# Antibody variants against a cyclophilin-like domain-containing protein

Target, a cyclophilin-like domain-containing protein (residues unprefixed): MTTREIKNGTKINMHFGSTVIPGILNDSEPARELISRLPFTIHASRYEFDVCGVMEKPLSFTDEDLIPGWKNGDIDFTTRGDYFTILFDNEENCYGEFVNLGVIDCEPSTMDSLNGSFDILIELA

Starting antibody Fv (heavy chain H: and light chain L:, each numbered sequentially): VH: EVQLQESGPSLVKPSQTLSLTCSVTGDVDKLHKWSWIRKFPGNKLEYMGYINNADNTLYHPSLKSRISITRDTSKNQYYLQLNSVTTEDTATYYCASDYLDVWGAGTTVTVSS VL: DIVLTQSPATLSVTPGDSVSLSCRASQSVLQSLHWYQQKSHESPRLLIKYATQSLSGIPSRFSGSGSGTDFTLSINSVETEDFGMYFCQQDRIRAITFGGGTKLEIK

Predicted structure:
């Protein structure tokens, strides 16, 4: 499976303990807002199709930022519940609306080794 | 303040297309998404899908082959079409705003020969 | 799909009683669980959003609790206007689903 392509994005590293997951953020206004907050830490847990946690300070967005569904590897913000999420499976049966912030810069299957809960440090690469 | 009102036929024959209209009044420019939900006999609710202000649609997987949601922004109207209906599509149909916080009054549709 | 199972199916009470209505999700929905009331001949009314957040104009006797898979709607001192159907609804990442409902009726 291929991840979403991003041209001229901002490279980040997401630290799941000793495991580092690289990512690329796009240039949307919500992504720029996230970039302005780096470095920061978010508490998140592994679920069947994503790693997901509540953002204490939600991102601003407009209708143009919303996309239906996801591609595996997406780094997204959900406007219902204010979730930061990395969606890495089940794109063929996806549902919902998301603000795409970027994509992981590795195979989505790399996320299969991450289990339980994490305080994820996110920083510029 | 926003008000929603469903309209359309109360009786549709099997195999026909069910067509409903949601008319929206009030402060419509601040709303972003319009949903259709139906309630079957026996009080089971089913989310059917939405259309947003960018004309993106999302449909419940079980309805994906038969459903179409469209809009006419000049009239502030949102339309549901459900093709090839059967008696199992008999329900009260609702439209609702954004995150299902404002609902219309509902319109009951019976599918019967 | 995420299945929401509400219990009991029917709850018969006298006005003034305090009650709890249960909603259990087949998978975690985090805090994305909402409660609706539907009285006879009315459309659904949103009571509680995001598990615990009350809406303006909803009587304080209604409160919500829980997260993940187990959620409760509590009604402290039921009033006669509270009789009707109560539904839970989730919208985390899968198709939006509703519970089967709990009927609150006079004993």
């Amino acid at each position: 499976m291929t991840t979403r392509e991003i041209k001229n994005g901002t490279k980040i590293n997401m630290h799941f303990g000793s495991t580092v997951i690289p990512g690329i953020l796009n240039d949307s206004e919500p992504a720029r807002e996230l970039i302005s907050r780096l470095p920061f830490t978010i508490h998140a847990s592994r679920y069947e199709f994503d790693v997901c946690g509540v953002m204490e300070k939600p991102l601003s967005f407009t209708d143009e930022d919303l996309i239906p569904g996801w591609k595996n590897g997406d780094i997204d913000f959900t406007t219902r519940g204010d979730y930061f999420t990395i969606l890495f499976d089940n794109e063929e049966n996806c549902y919902g609306e998301f603000v795409n912030l970027g994509v992981i810069d590795c195979e989505p299957s790399t996320m299969d080794s991450l289990n339980g809960s994490f305080d994820i440090l996110i920083e510029l690469a | 303040e926003v008000q929603l009102q469903e309209s359309g036929p109360s009786l549709v024959k099997p195999s026909q297309t069910l067509s409903l209209t949601c008319s929206v009044t009030g402060d419509v420019d601040k709303l972003h998404k319009w949903s259709w939900i139906r309630k079957f006999p026996g009080n089971k609710l089913e989310y059917m899908g939405y259309i947003n202000n960018a004309d993106n649609t999302l449909y419940h997987p079980s309805l994906k082959s038969r459903i179409s949601i469209t809009r006419d922004t000049s009239k502030n109207q949102y339309y549901l079409q459900l093709n090839s209906v059967t008696t199992e599509d008999t329900a009260t149909y609702y439209c609702a705003s954004d995150y299902l916080d404002v609902w219309g009054a509902g319109t009951t549709v019976t599918v019967s020969s | 799909d995420i299945v929401l199972t509400q219990s009991p199916a029917t709850l018969s009470v006298t006005p003034g009683d305090s009650v709890s209505l249960s909603c259990r999700a087949s998978q975690s929905v985090l805090q994305s669980l909402h409660w609706y009331q539907q009285k006879s001949h009315e459309s659904p009314r949103l009571l509680i959003k995001y598990a615990t957040q009350s809406l303006s104009g909803i009587p304080s006797r209604f409160s919500g609790s829980g997260s993940g898979t187990d959620f409760t709607l509590s009604i402290n001192s039921v009033e006669t206007e509270d009789f009707g159907m109560y539904f839970c609804q989730q919208d985390r990442i899968r198709a939006i689903t509703f519970g089967g409902g709990t009927k609150l009726e006079i004993k």

All structures and binding changes here are predictions, computed for each variant rather than measured.

1. The first mutant pairs H:K30S in CDR-H1 with H:T57I in CDR-H2. H:Lys30 has no steady contact with the target, and H:Thr57 only grazes Pro68. Together the swaps make predicted binding much stronger, and both are kept. Neither new side chain settles against the target, but across in CDR-L3, L:Ile93 now packs on Phe49 and L:Ile96 on Tyr95. The benefit may be indirect, and these contacts do not tell us which swap is responsible.

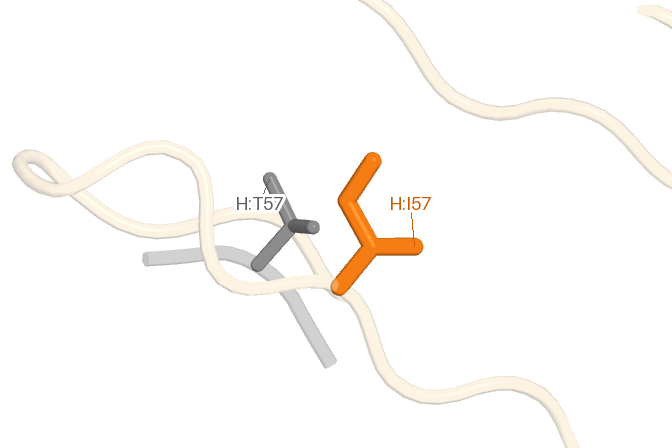
H:T57I, with the old side chain gray and the new one orange; target residues, blue in the close-ups, are too distant to appear here. These views use one predicted model apiece and draw its polar contacts as dashes; the text counts only contacts that most of the models share.

2. Next come H:Y50I in CDR-H2 and L:L30F in CDR-L1. H:Tyr50 lies against Glu97, while L:Leu30 sits among Tyr47, Cys52 and Tyr83. The model suggests that the pair leaves affinity far lower than in the best design so far, and it is dropped. The antibody can no longer be placed reliably. Phenylalanine may crowd the leucine's niche, or isoleucine may fail to replace the tyrosine's broad face.

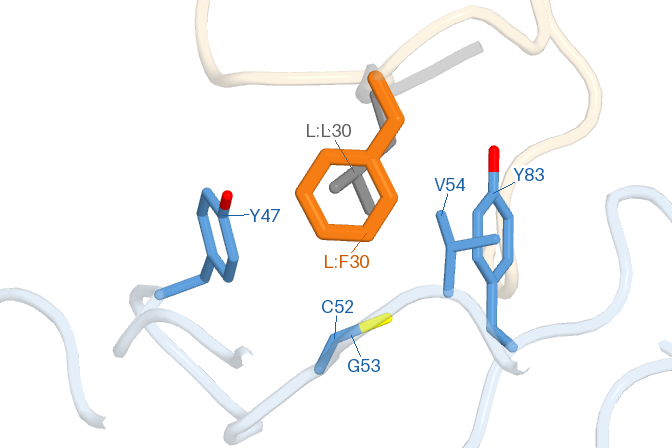
L:L30F beside target Tyr47, Cys52, Val54 and Tyr83.

3. This mutant combines H:K33H in CDR-H1 with L:S32Y in CDR-L1. H:Lys33 sits near the like charge of Arg80, and L:Ser32 hydrogen-bonds to Tyr83 and the Arg80 backbone. The pair sharply weakens predicted affinity and is set aside. No dependable binding arrangement emerges. A tyrosine probably struggles to fit where serine makes such close bonds, though the histidine could also be responsible.

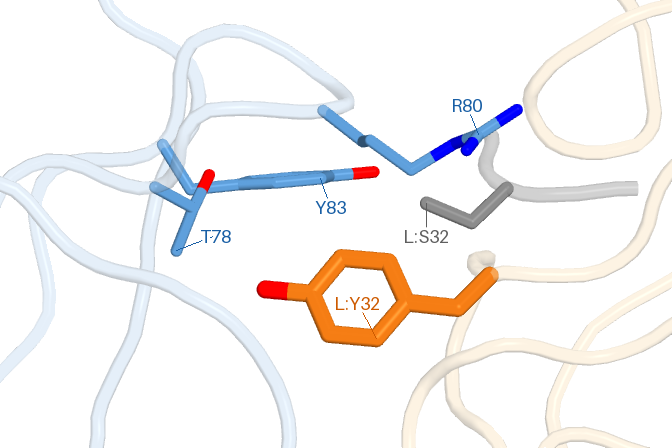
L:S32Y with target Thr78, Arg80 and Tyr83.

4. L:D91R reverses a charge in CDR-L3. L:Asp91 formed a salt bridge with Arg80 in the starting design, though it only brushes it in the best design so far. The mutant should bind much less avidly, so the aspartate stays. Its placement is too uncertain to read contacts from, but a long, positive side chain next to Arg80 would be expected to bring both repulsion and crowding.

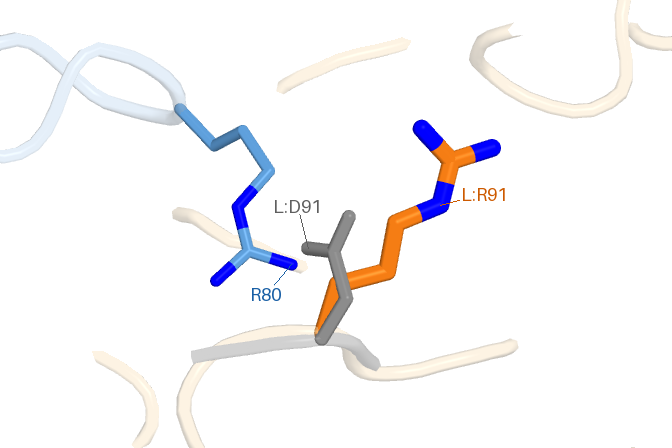
L:D91R near target Arg80, with the mutant laid onto the earlier design's pose.

5. A single swap, L:L30I, alters the leucine resting on Tyr47, Cys52 and Tyr83. The predicted outcome for binding is an improvement, and this becomes the best design so far. Isoleucine keeps the same partners while its neighbors gain contacts: the L:Val29 backbone hydrogen-bonds to Tyr83, L:Gln31 packs on Val54, and L:Ser32 packs on Tyr83. Branching closer to the backbone, at the same size and hydrophobicity, seems to seat CDR-L1 better against the target's strands.

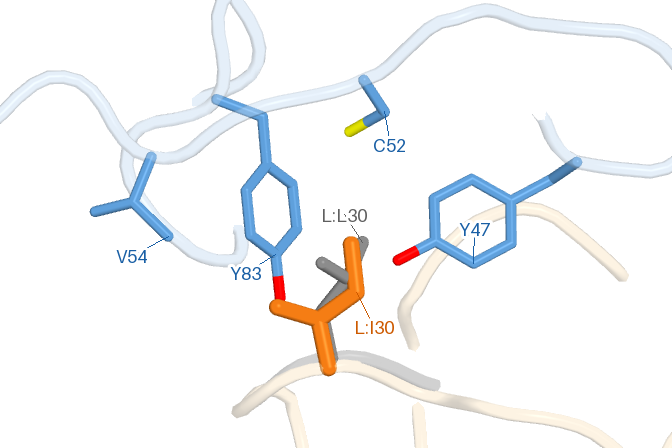
L:L30I among target Tyr47, Cys52, Val54 and Tyr83.

6. H:A54K lengthens a CDR-H2 residue that is only just in reach of Asp63, in a target helix. It makes predicted binding weaker and is not kept. The lysine packs on Asp63 and Glu64 and hydrogen-bonds to the Asp63 backbone, but forms no salt bridge with either. Meanwhile L:Ile93 loses Phe49, so the new polar contacts may come at the expense of more useful hydrophobic packing.

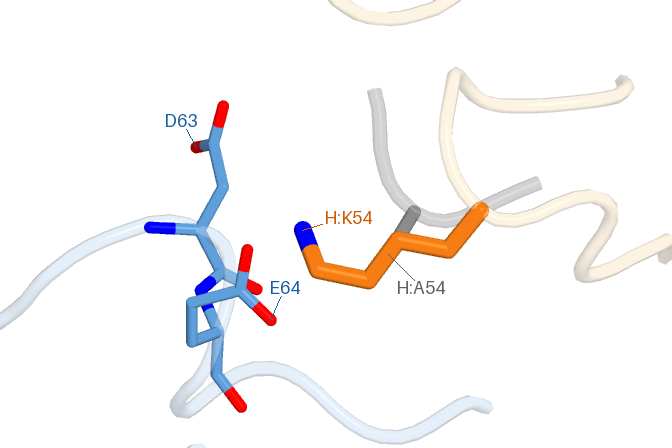
H:A54K alongside target Asp63 and Glu64.

7. H:K33Y replaces a lysine that, in the best design so far, forms a salt bridge with Glu97. The model puts affinity far lower than before, so the lysine stays. The tyrosine packs on Glu97 and hydrogen-bonds to the Gly96 backbone, and the antibody shifts. H:Asp101 gains a salt bridge with Arg80 and H:Tyr50 moves from Glu97 to Tyr95, but H:His32 leaves Asp63 and L:Val29 loses its bond to Tyr83. The likely cost is the missing charge pair, compounded by making room for the ring.

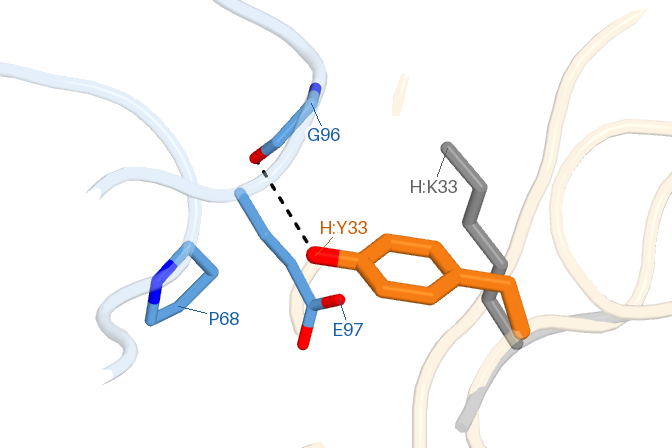
H:K33Y with target Pro68, Gly96 and Glu97, the old binder laid onto the new pose.

8. H:N53Y changes the CDR-H2 asparagine that lies against Asp63 and hydrogen-bonds to it. The swap greatly weakens predicted affinity and is discarded. The model finds no convincing way to seat this mutant. A compact amide can donate a hydrogen bond at close range, whereas tyrosine carries its donor at the far end of a ring that is probably too large here.

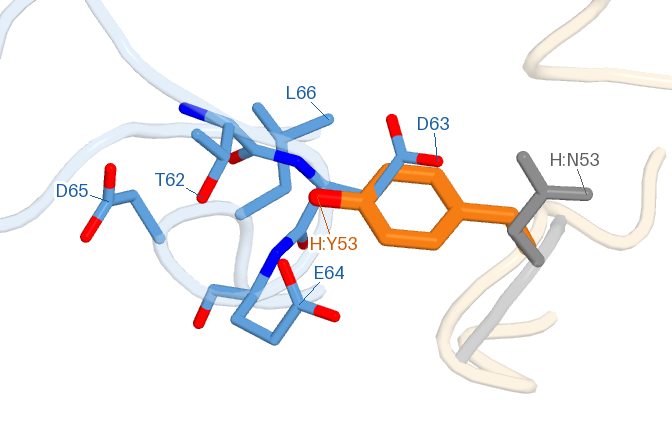
H:N53Y near target Thr62, Asp63, Glu64 and Leu66, with the mutant laid onto the earlier design's pose.

9. Here H:K33Y comes with H:I57T and, in CDR-H3, H:D101E. H:Lys33 pairs with Glu97, H:Ile57 skims Pro68, and H:Asp101 has no lasting contact. This mutant is expected to bind far less avidly than the best design so far, and none of it is retained. H:Glu101 forms a salt bridge with Arg80, H:Thr57 grazes Asn93, and H:Tyr33 lies on Tyr95 and Gly96. The antibody shifts again, pulling H:His32 off Asp63 and H:Asn56 off Pro68. The resemblance to mutant 7 points to H:K33Y as the main liability.

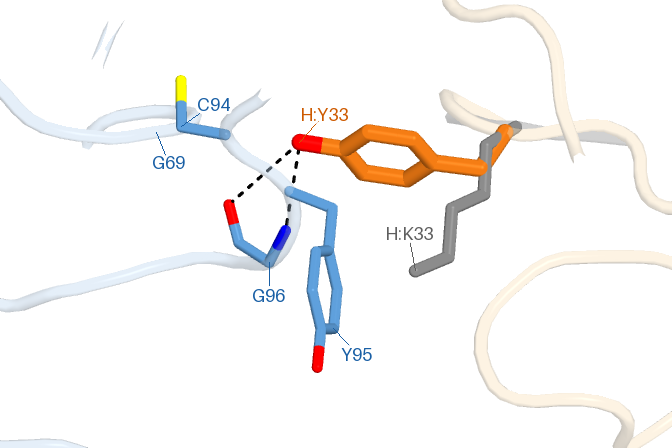
H:K33Y by target Cys94, Tyr95 and Gly96, the old binder laid onto the new pose.

10. H:K33Y and H:N53Y are now combined, replacing the residues that bond to Glu97 and Asp63, respectively. The computed result is a steep decline in binding, and the pair is dropped. The antibody docks differently, with H:Tyr33 on Pro58, and H:Tyr53 packing on Lys57 and hydrogen-bonding to Glu33 and the Pro58 backbone. These contacts probably reflect the loss of the original anchors more than the discovery of a good alternative site.

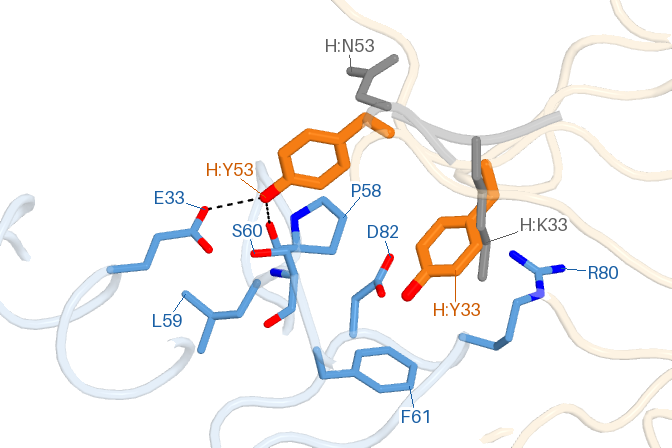
H:K33Y and H:N53Y with target residues including Glu33, Pro58 and Phe61, the old binder laid onto the new pose.

11. This mutant carries H:Y50I, H:N52Q and L:I96V. H:Tyr50 packs on Glu97, H:Asn52 hydrogen-bonds to it, and L:Ile96 lightly touches Tyr95. The swaps make predicted binding much weaker and are left behind. H:Ile50 and L:Val96 make no steady contact, H:Gln52 merely brushes Glu97, and L:Ala95 loses Tyr95. New contacts with Arg80 and Phe98 do not compensate. Loosening the hold on Tyr95 and Glu97 is the likely cause, though no single swap can be blamed.

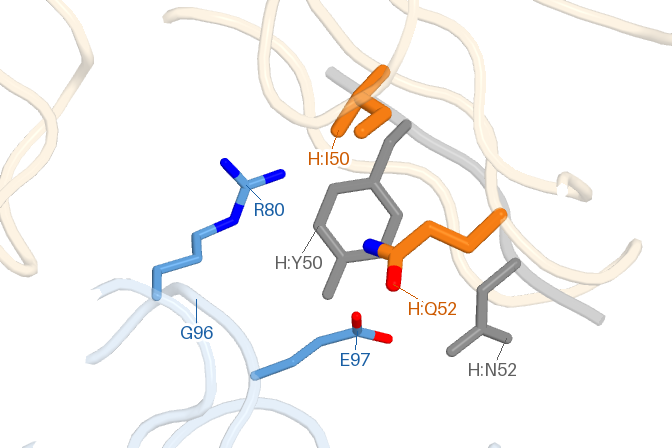
H:N52Q and H:Y50I with target Arg80, Gly96 and Glu97.

12. H:K33Y and H:D101E are tried with H:Ile57 left in place. As before, the lysine pairs with Glu97 and the aspartate has no steady partner. The model suggests that affinity ends up far lower, so neither swap is kept. H:Glu101 again reaches Arg80 and H:Tyr33 lies on Tyr95 and Gly96, while the shifted antibody gives up contacts with Asp63, Pro68 and Glu97. L:Lys49 also comes close to the like charge of Arg80. H:I57T is therefore not needed to explain the loss in mutant 9.

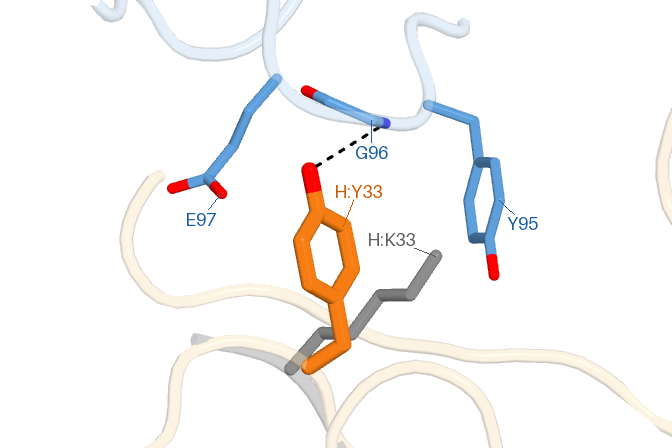
H:K33Y beside target Tyr95, Gly96 and Glu97, the old binder laid onto the new pose.

13. H:L58F and H:Y59G in CDR-H2 are joined by L:Y50K in CDR-L2. H:Leu58 rests on Tyr95 and Gly96, and H:Tyr59 just reaches Tyr95. L:Tyr50 packs on Arg80 and Gly81 and hydrogen-bonds to the Thr79 backbone. The set improves predicted affinity, and all three are carried forward. H:Phe58 packs on Tyr95, H:Gly59 makes no steady contact, and L:Lys50 keeps Gly81 while forming a salt bridge with Asp82. Arg80 loses its bond to L:Ser32 but gains packing from L:His34 and a bond to the H:Tyr99 backbone. The new charge pair and the aromatic contact are plausible contributors, although neither is tested alone.

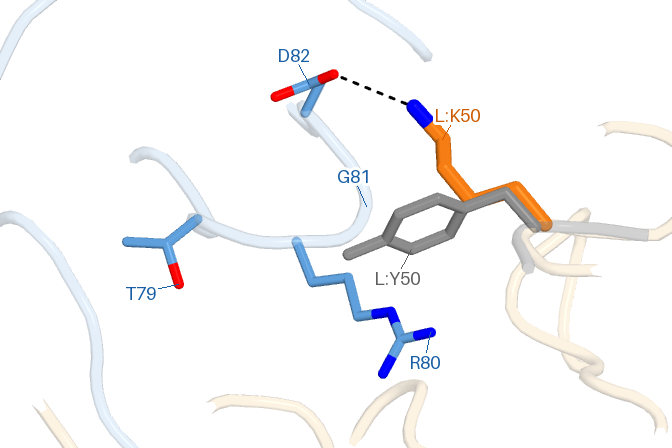
L:Y50K with target Thr79, Arg80, Gly81 and Asp82.

14. H:F58Y adds a hydroxyl to the ring that packs on Tyr95. The mutant should bind about as avidly as the best design so far, and phenylalanine is retained. Tyrosine packs on the same residue with no new hydrogen bond, suggesting that the hydroxyl is tolerated but adds little.

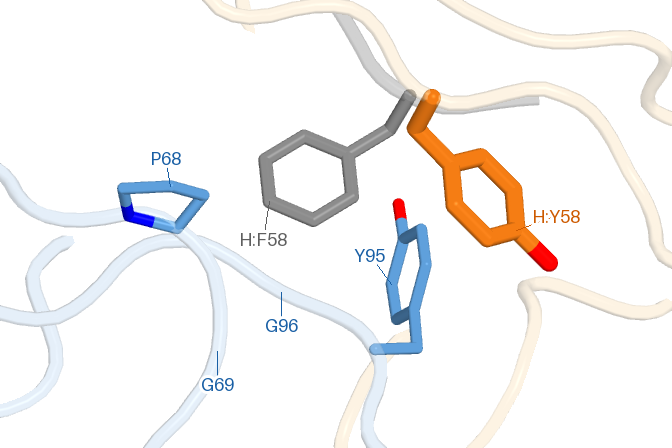
H:F58Y with target Pro68, Gly69, Tyr95 and Gly96.

The best design overall is mutant 13, carrying H:K30S, H:T57I, H:L58F, H:Y59G, L:L30I and L:Y50K. Its interface is modelled with confidence, and it is predicted to bind far better than the starting antibody.

Final sequence: VH: EVQLQESGPSLVKPSQTLSLTCSVTGDVDSLHKWSWIRKFPGNKLEYMGYINNADNIFGHPSLKSRISITRDTSKNQYYLQLNSVTTEDTATYYCASDYLDVWGAGTTVTVSS VL: DIVLTQSPATLSVTPGDSVSLSCRASQSVIQSLHWYQQKSHESPRLLIKKATQSLSGIPSRFSGSGSGTDFTLSINSVETEDFGMYFCQQDRIRAITFGGGTKLEIK

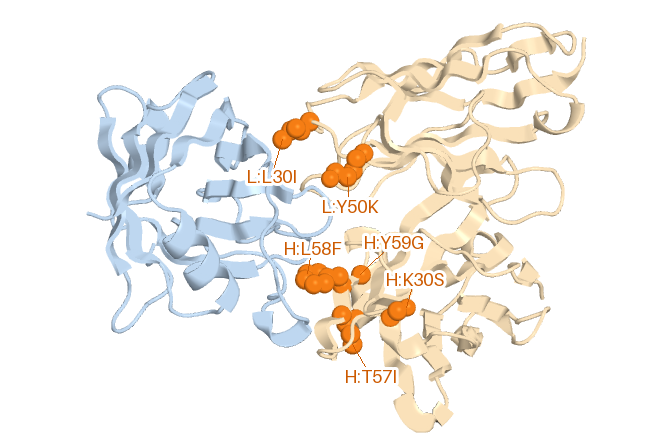
The whole final complex, with the target pale blue, the binder pale orange and side chains that differ from the start as orange spheres.

On the light chain, the predictions favor a branched aliphatic residue at L:30, isoleucine over leucine, against Tyr47, Cys52 and Tyr83. Around it, the CDR-L1 backbone and the small L:Ser32 hydrogen-bond to Tyr83, while L:Ile93 covers Phe49 and Trp70. Charges are matched throughout: L:Asp91 and H:Asp101 meet Arg80, and L:Lys50, L:Arg92 and L:Arg94 meet Asp82, Asp50 and Glu48, respectively, although most of these pairs were not tested individually.

On the heavy chain, the predictions favor holding Glu97 with the positive H:Lys33, the short amide of H:Asn52 and the ring of H:Tyr50. Asp63 suits a compact hydrogen-bond donor at H:53, and Tyr95 accepts either phenylalanine or tyrosine at H:58.

They argue against tyrosine at H:33 or H:53, arginine at L:91 and lysine at H:54. Aromatics at L:30 and L:32 are also suspect, though each was tried only with another swap. New contacts appear to be a poor trade when they displace the antibody from those it already makes.